# Side chains at a nanobody's interface with a DUF3060 protein

The target, a DUF3060 domain-containing protein from Roseateles: MICTIAIAALPLSVHAQPKGVGAIEVNDKVISISGNGHQRTFPCNGRKLEVMGSDHVVTTTGECSHVDVSGANNTVNTAIQAKGVLEVAGANQKVNWKAAGEIRQEISGSDHRIVRVP

The starting nanobody: QVQLVESGGGLVQAGGSLRLSCAASGRNFIIKEMGWFRQAPGKERDIVAAIESESDFIYYADSVKGRFTISRDNAKNTVYLQMNSLKPEDTAVYYCNAKVRRVGGPPFERSWGQGTQVTVSS

Predicted starting complex, target first:
Amino acid sequence: MICTIAIAALPLSVHAQPKGVGAIEVNDKVISISGNGHQRTFPCNGRKLEVMGSDHVVTTTGECSHVDVSGANNTVNTAIQAKGVLEVAGANQKVNWKAAGEIRQEISGSDHRIVRVP
Amino acid sequence: QVQLVESGGGLVQAGGSLRLSCAASGRNFIIKEMGWFRQAPGKERDIVAAIESESDFIYYADSVKGRFTISRDNAKNTVYLQMNSLKPEDTAVYYCNAKVRRVGGPPFERSWGQGTQVTVSS
């Protein structure tokens, strides 16, 4: 059987589903997403989150020390440590962020929707 | 510290063309993304175009699609903006921007050039 399923607009296969393209780098210091169209969730665990490129949907659990969103049309849902940093540049970024304390924000570009959530 | 130097700005009549260049220099860095922003008097700095270093992804603002082309030369750490069919509303200071990762330093940082003036007369 298997072959007939392959045509379909397809159930998610363990093998190379084309949800997004571009590099994702995850190590003990950074979570970095680039390219187009990734939809991912990461435990941030005090790391730094970097989102570049376009049309990504990124959600973190736990807290990040630094979040940097650039490129265009990205959606980021994240929590940031007290005294952490949020940088947003580019166009049409949607960032929902929460923090238990004050953070530093550096915003440039246009048409962003950046909202602190409870 | 990464330094960005823009060139190629100037005065041009509507319908004309200009090519901007931005060269990145410094040591121990990897460029992740380069792009162009512009700022007209009294307005916020808006994105024009951006290009990633590790993929073929390119972004253009709607107002410049079809008229402007971003490209890069990896060997020279240089990004270019070819601006065709220029209009008076393209008049602005154009800033180069780069997001970089320093080897052995912070995981990422953002650097800006000092800007180059583009003036389009009618």
């Amino acid at each position: 059987m298997i072959c007939t399923i392959a045509i379909a607009a397809l159930p998610l296969s363990v093998h190379a589903q084309p949800k997004g393209v571009g590099a994702i780098e995850v190590n003990d210091k950074v979570i970095s997403i680039s390219g187009n169209g990734h939809q991912r969730t990461f435990p941030c665990n005090g790391r730094k989150l970097e989102v570049m490129g376009s049309d990504h949907v990124v959600t973190t659990t736990g807290e990040c020390s630094h979040v940097d969103v650039s490129g265009a049309n990205n959606t980021v849902n994240t929590a940031i440590q007290a005294k952490g940093v949020l940088e947003v540049a580019g166009a049409n970024q949607k960032v929902n962020w929460k923090a238990a304390g004050e953070i530093r924000q550096e915003i440039s570009g246009s048409d962003h929707r950046i909202v602190r959530v409870p | 510290q990464v330094q960005l130097v823009e060139s190629g700005g100037g005065l041009v009549q509507a319908g004309g063309s200009l090519r901007l260049s931005c060269a990145a220099s410094g040591r121990n860095f990897i460029i992740k993304e380069m792009g162009w922003f512009r700022q007209a008097p009294g307005k916020e700095r808006d994105i024009v175009a951006a290009i990633e270093s590790e993929s073929d992804f390119i972004y253009y603002a709607d107002s410049v699609k079809g008229r402007f082309t971003i490209s890069r030369d990896n060997a020279k750490n240089t990004v270019y903006l070819q601006m065709n069919s220029l209009k008076p509303e393209d008049t602005a200071v154009y800033y180069c921007n780069a997001k970089v990762r320093r080897v052995g330093g912070p995981p990422f940082e953002r650097s800006w050039g000092q800007g180059t003036q583009v003036t389009v007369s009618s």

The target's site combines strands bearing acidic residues (E25, E50, D68, E87), M52 and S70 with loops rich in glycine, alanine and serine. Numbering is sequential along each chain, with no antibody scheme applied.

All structures and binding changes here are computed, and none is measured in a laboratory. Each round makes substitutions in the incumbent, the best nanobody so far, and is compared with it.

## CDR2 and CDR3

Binder Y59 rests against target A72 and A91. True or false: Y59->G would boost predicted affinity?

False; predicted affinity falls steeply, and the starting design stays. The variant has no reliable docked position. Glycine probably leaves the two alanines uncovered and loosens the binder's backbone.

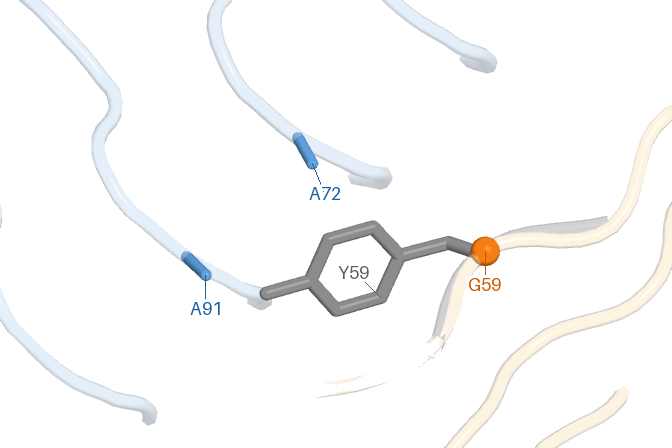
Y59->G laid onto the earlier design's pose near target A72 and A91, with the old side chain gray, the new one orange and target residues blue. Throughout, dashed lines are the polar contacts of just the one model drawn; a bond that most other predictions lack is treated as absent in the text.

Binder K99 lies against target E50 and M52, forms a salt bridge with D68 and hydrogen-bonds to S70. Might the K99->W variant be expected to bind more poorly?

Yes, poorer binding is expected. Its placement is uncertain, but a bulky, neutral ring seems a poor replacement for a flexible cation between acidic residues.

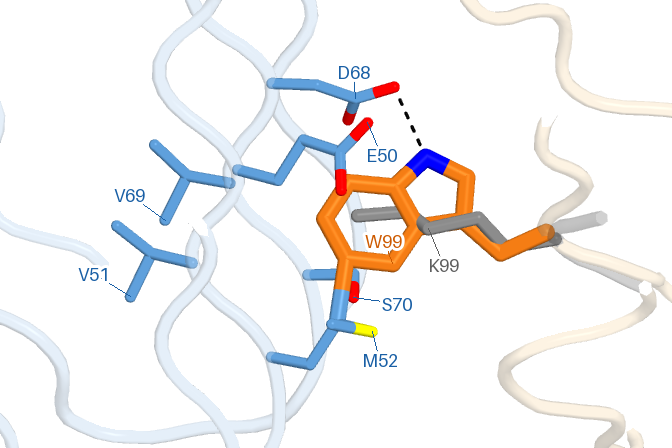
K99->W with target E50, M52, D68 and S70.

Binder P107 sits against target V30 and K48. Does P107->T sacrifice predicted binding strength?

Yes, a great deal of it, and no dependable pose emerges. Proline may both supply a nonpolar contact and hold CDR3 in shape.

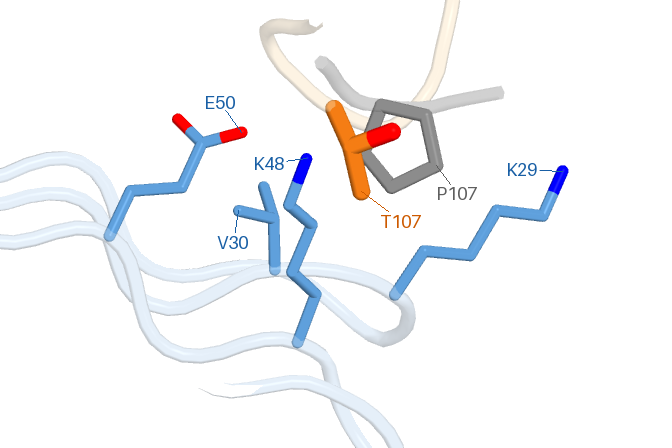
P107->T with target V30 and K48.

Binder R110 forms a salt bridge with target D68. Does the R110->S variant enhance modelled binding?

No, it reduces modelled binding, so the starting design remains the incumbent. The docking is uncertain, though serine presumably lacks the reach and charge to pair with the aspartate.

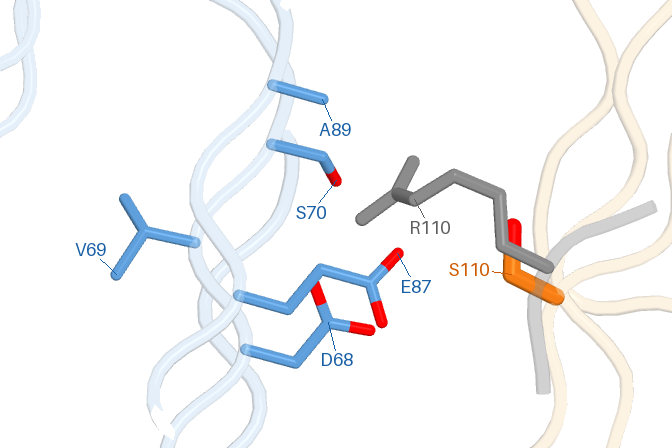
R110->S with target D68, S70 and E87.

## CDR1 and the loops beside it

Binder K32 touches target M52, and binder F57 lies on target G53 and S54. Do K32->R and F57->W together hurt or help predicted binding?

They help, and both enter the incumbent. R32 keeps the contact with target M52, adding a hydrogen bond to target S32 and a salt bridge with E50. W57 spreads over target G35, G53, S54 and G71, hydrogen-bonding to S54 and the G35 backbone. Both larger side chains plausibly contribute, but this round cannot divide the credit.

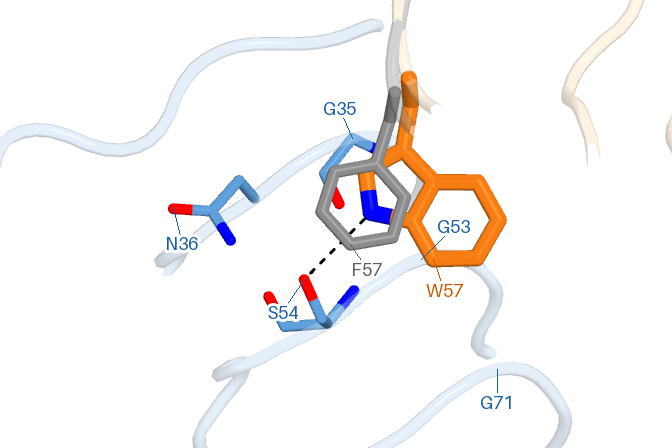
F57->W with target G35, G53, S54 and G71.

Binder R110 still pairs with target D68. How would you describe the impact of R110->L on predicted binding?

Negative, most likely. Leucine only grazes target E87 and A89. Elsewhere, binder R45 loses its backbone hydrogen bond with target G109, binder K99 its salt bridge with target E50, and binder F108 its contact with target L49. As with serine, the missing charge is the likely cause.

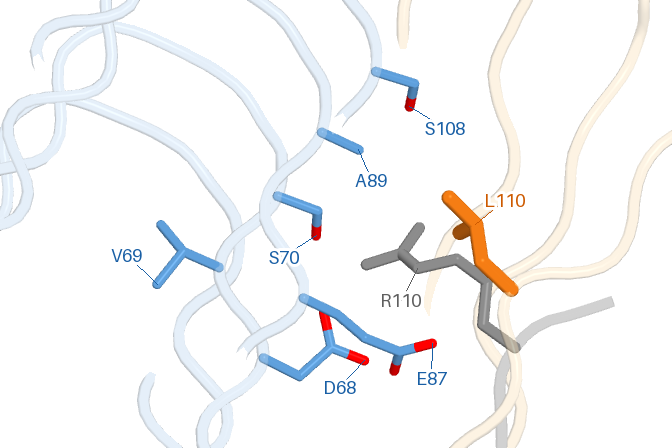
R110->L with target D68, E87 and A89.

Binder R101 forms salt bridges with target E25 and E50, while binder P106 just brushes target K48. True or false: R101->E with P106->L would boost predicted affinity?

False; predicted affinity goes down. E101 brings a negative charge close to target E25, and L106 finds no lasting contact. Repulsion is a reasonable explanation, although losing the proline may also matter.

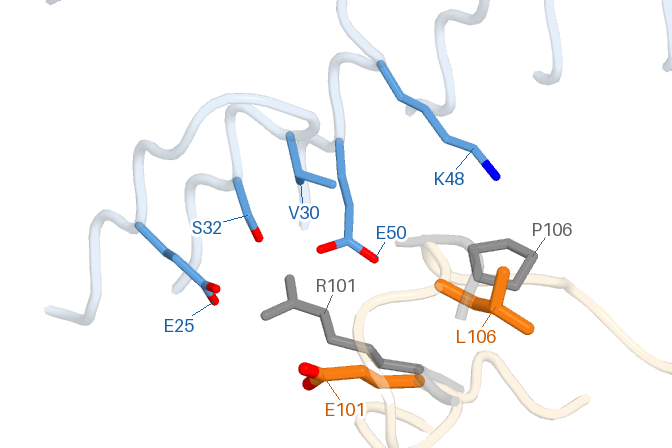
R101->E and P106->L with target E25, K48 and E50.

Binder R32 engages target S32, E50 and M52. Might the R32->A variant be expected to bind more poorly?

Yes, weaker binding is expected. Alanine scarcely reaches target M52, and binder K99 loses its links to target E50 and S70. Binder F108 gains backbone hydrogen bonds to target K48 and E50, apparently too little compensation. Arginine may support a polar network extending beyond its own contacts.

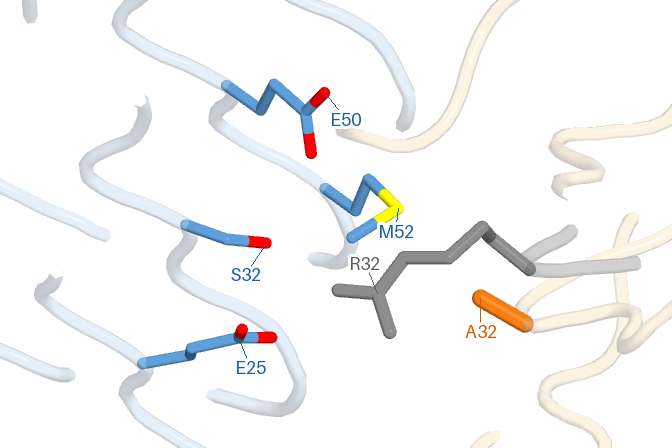
R32->A with target E25, S32, E50 and M52.

Binder R32 holds those same partners, and binder W57 covers the target loops around G35, S54 and G71. Does R32->L with W57->L sacrifice predicted binding strength?

Yes, severely, and the complex cannot be placed with confidence. Leucine side chains offer neither charge nor hydrogen bonds, which may explain the loss, but the two effects cannot be separated.

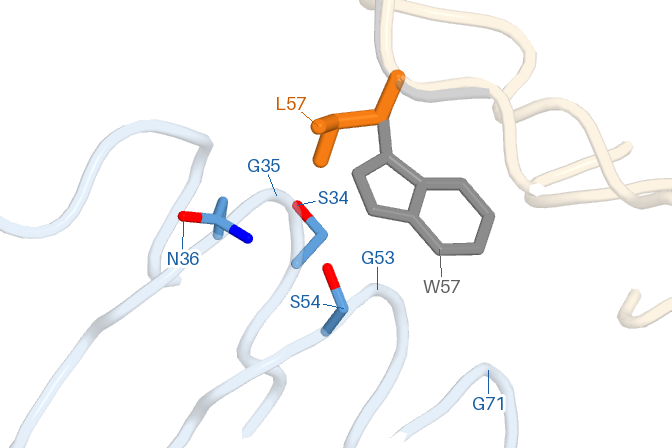
W57->L laid onto the earlier design's pose, with target G35, G53, S54 and G71.

## Around target M52 and S70

Binder E52 lies against target S34 and hydrogen-bonds to the G35 backbone. Does the E52->L variant enhance modelled binding?

Yes, it does, and L52 joins R32 and W57 in the incumbent. Leucine settles against target M52, although binder R101 loses its salt bridge with target E50. A nonpolar contact with methionine probably outweighs the glutamate's hydrogen bond, and removing a negative charge may suit this acidic face.

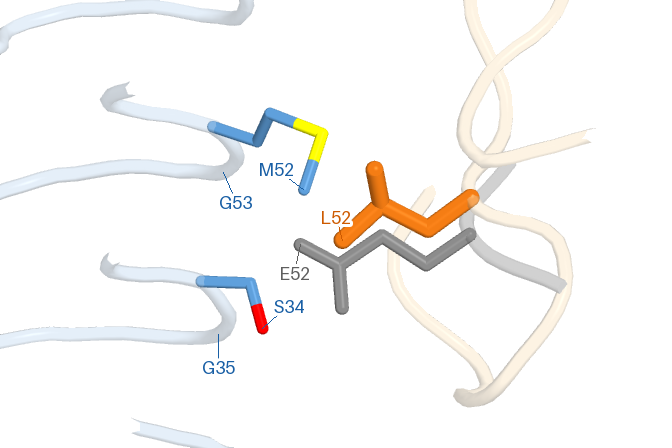
E52->L with target S34, G35, M52 and G53.

Binder E33 hydrogen-bonds to target S70, and binder R110 pairs with target D68. Do E33->T and R110->F together hurt or help predicted binding?

They hurt badly, leaving no trustworthy pose. Losing R110 has already proved costly in the predictions, but threonine's share is unknown from this round.

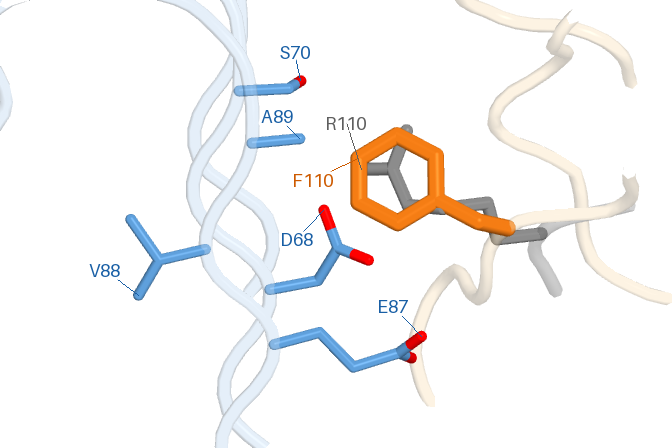
R110->F laid onto the earlier design's pose, with target D68, S70 and E87.

Binder E33 keeps its hydrogen bond to target S70 in the incumbent. How would you describe the impact of E33->W on predicted binding?

Strongly positive, most likely, and W33 is carried forward. The ring lies over target S70 and G71. Binder K99 exchanges its hydrogen bond to target S70 for close contact with D68 and S70, while binder R110 gains a hydrogen bond to that serine. These small target residues seem to leave room for a broad, flat side chain.

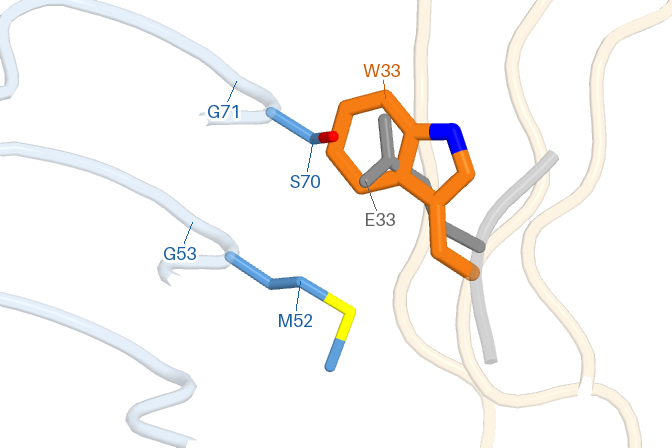
E33->W with target M52, S70 and G71.

Binder W33 now covers target S70 and G71. True or false: W33->T would boost predicted affinity?

False; predicted affinity drops sharply. Threonine touches target M52 instead. Binder K99 loses contact with target S70, binder P107 with target V30, and binder R110 its salt bridge with target E87. Threonine is neutral too, so tryptophan's advantage probably involves its size and shape, beyond removing glutamate's charge.

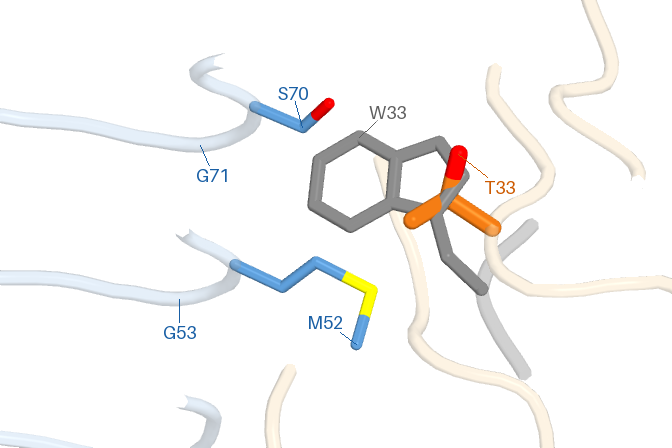
W33->T with target M52, S70 and G71.

## Across the three CDRs

Binder R101 pairs with target E25, and binder P107 rests on target V30 and K48. Might the variant with R101->K and P107->D be expected to bind more poorly?

Yes, poorer binding is expected. K101 hardly meets target E25, D107 retains only target V30, and binder F108 loses its own contact with that valine. Lysine's shorter reach, the missing proline or the added acid could each be responsible.

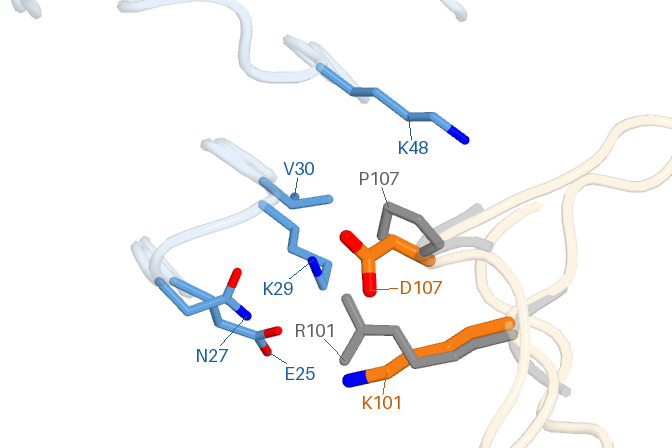
R101->K and P107->D with target E25, V30 and K48.

Binder W33 covers target S70 and G71, while binder W57 covers target G53, S54 and G71 and hydrogen-bonds to S54. Does restoring the starting residues, W33->E and W57->F, sacrifice predicted binding strength?

Yes, heavily. E33 and binder K99 regain hydrogen bonds to target S70, though K99 no longer nestles against it. F57 touches the same loop residues without the hydrogen bond. Less aromatic coverage is a plausible cause, with neither substitution isolated here.

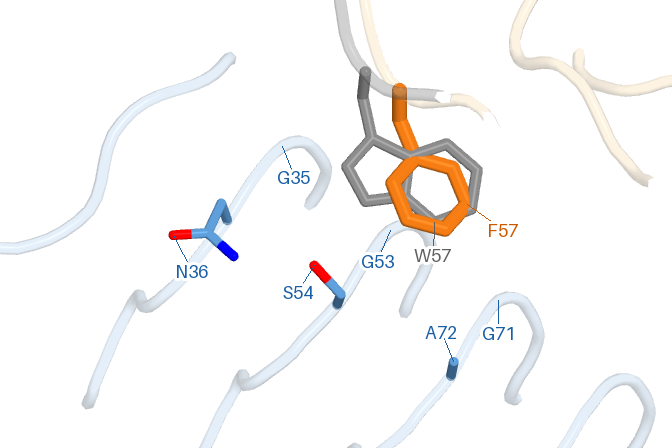
W57->F with target G53, S54 and G71.

Binder L52 meets target M52, and binder R110 now pairs with target D68 and E87 and hydrogen-bonds to S70. Does the variant with L52->Y and R110->N enhance modelled binding?

No, it greatly reduces modelled binding, and no convincing pose is found. Asparagine cannot form salt bridges and tyrosine may crowd the methionine, but either explanation is conjecture.

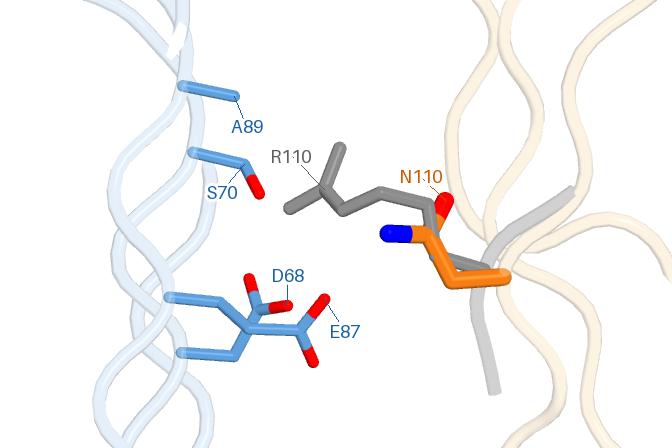
R110->N laid onto the earlier design's pose, with target D68, S70 and E87.

Binder W57 lies across target G53, S54 and G71, with a hydrogen bond to S54. Does W57->F alone hurt or help predicted binding?

It hurts considerably. Phenylalanine keeps target G53 and S54 but loses G71 and the hydrogen bond, and binder K99 slips off target S70. Tryptophan itself therefore matters in this incumbent, probably through its wider ring and its NH donor.

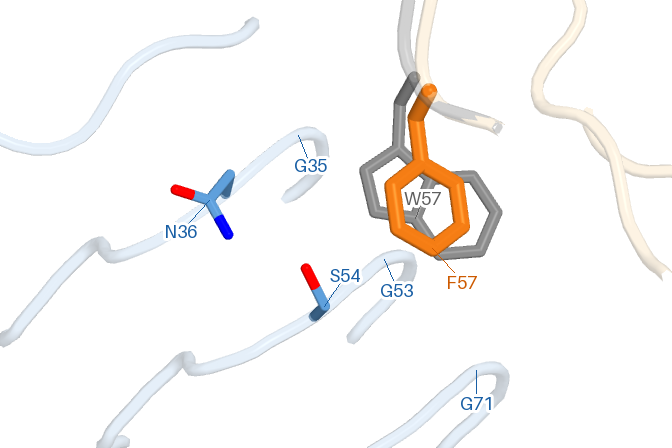
W57->F with target G35, G53, S54 and G71.

Binder L52 sits against target M52. How would you describe the impact of L52->Q on predicted binding?

Strongly negative, most likely. Glutamine only skims target S34, G35, M52 and G53. Since glutamate also trails leucine, neutrality alone appears insufficient, and the position seems to favor a nonpolar partner for the methionine.

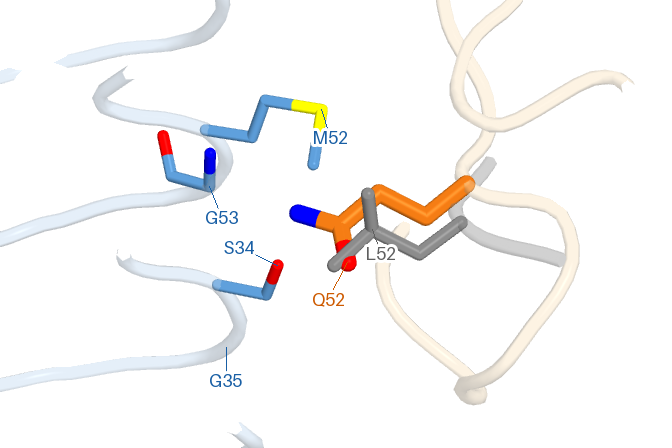
L52->Q with target S34, G35, M52 and G53.

## What this target wants from a binder

The best design carries K32->R, E33->W, E52->L and F57->W. It is predicted to bind far better than the start, with a confidently modelled interface.

Its sequence: QVQLVESGGGLVQAGGSLRLSCAASGRNFIIRWMGWFRQAPGKERDIVAAILSESDWIYYADSVKGRFTISRDNAKNTVYLQMNSLKPEDTAVYYCNAKVRRVGGPPFERSWGQGTQVTVSS

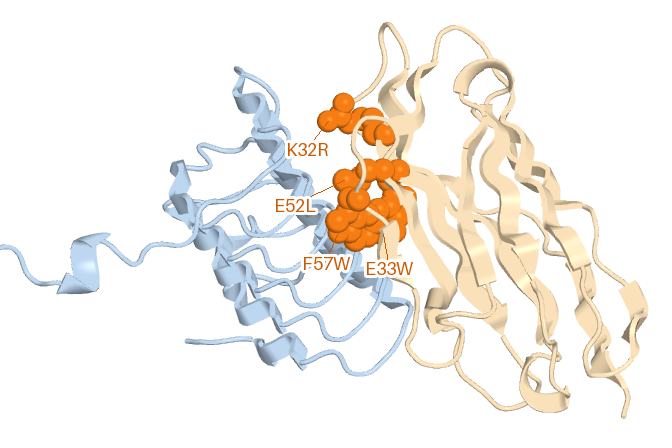
The final complex, with the target pale blue, the binder pale orange and side chains that differ from the start as orange spheres.

On the target's acidic strands, the predictions favor long, positive side chains. Binder R32 pairs with target E25 and E50, binder K99 with target E50 and D68, and binder R110 with target D68 and E87. Binder R101 also reaches target E25, though it is never varied alone.

Over the target's small residues, they favor broad aromatic rings: binder W33 on target S70 and G71, binder W57 on target G53, S54 and G71, and binder Y59 on target A72 and A91. Target M52 is best served by leucine at binder position 52, and target V30 and K48 by proline at binder position 107. Binder F108 and framework residues F37, R45, D46, I47 and W112 also make contacts, but their preferences are untested.

The predictions argue against neutralizing the binder's positive residues, shrinking its rings at 33, 57 or 59, replacing P107, or putting glutamate or glutamine at its position 52. Added acids near the target's acidic strands also look unfavorable.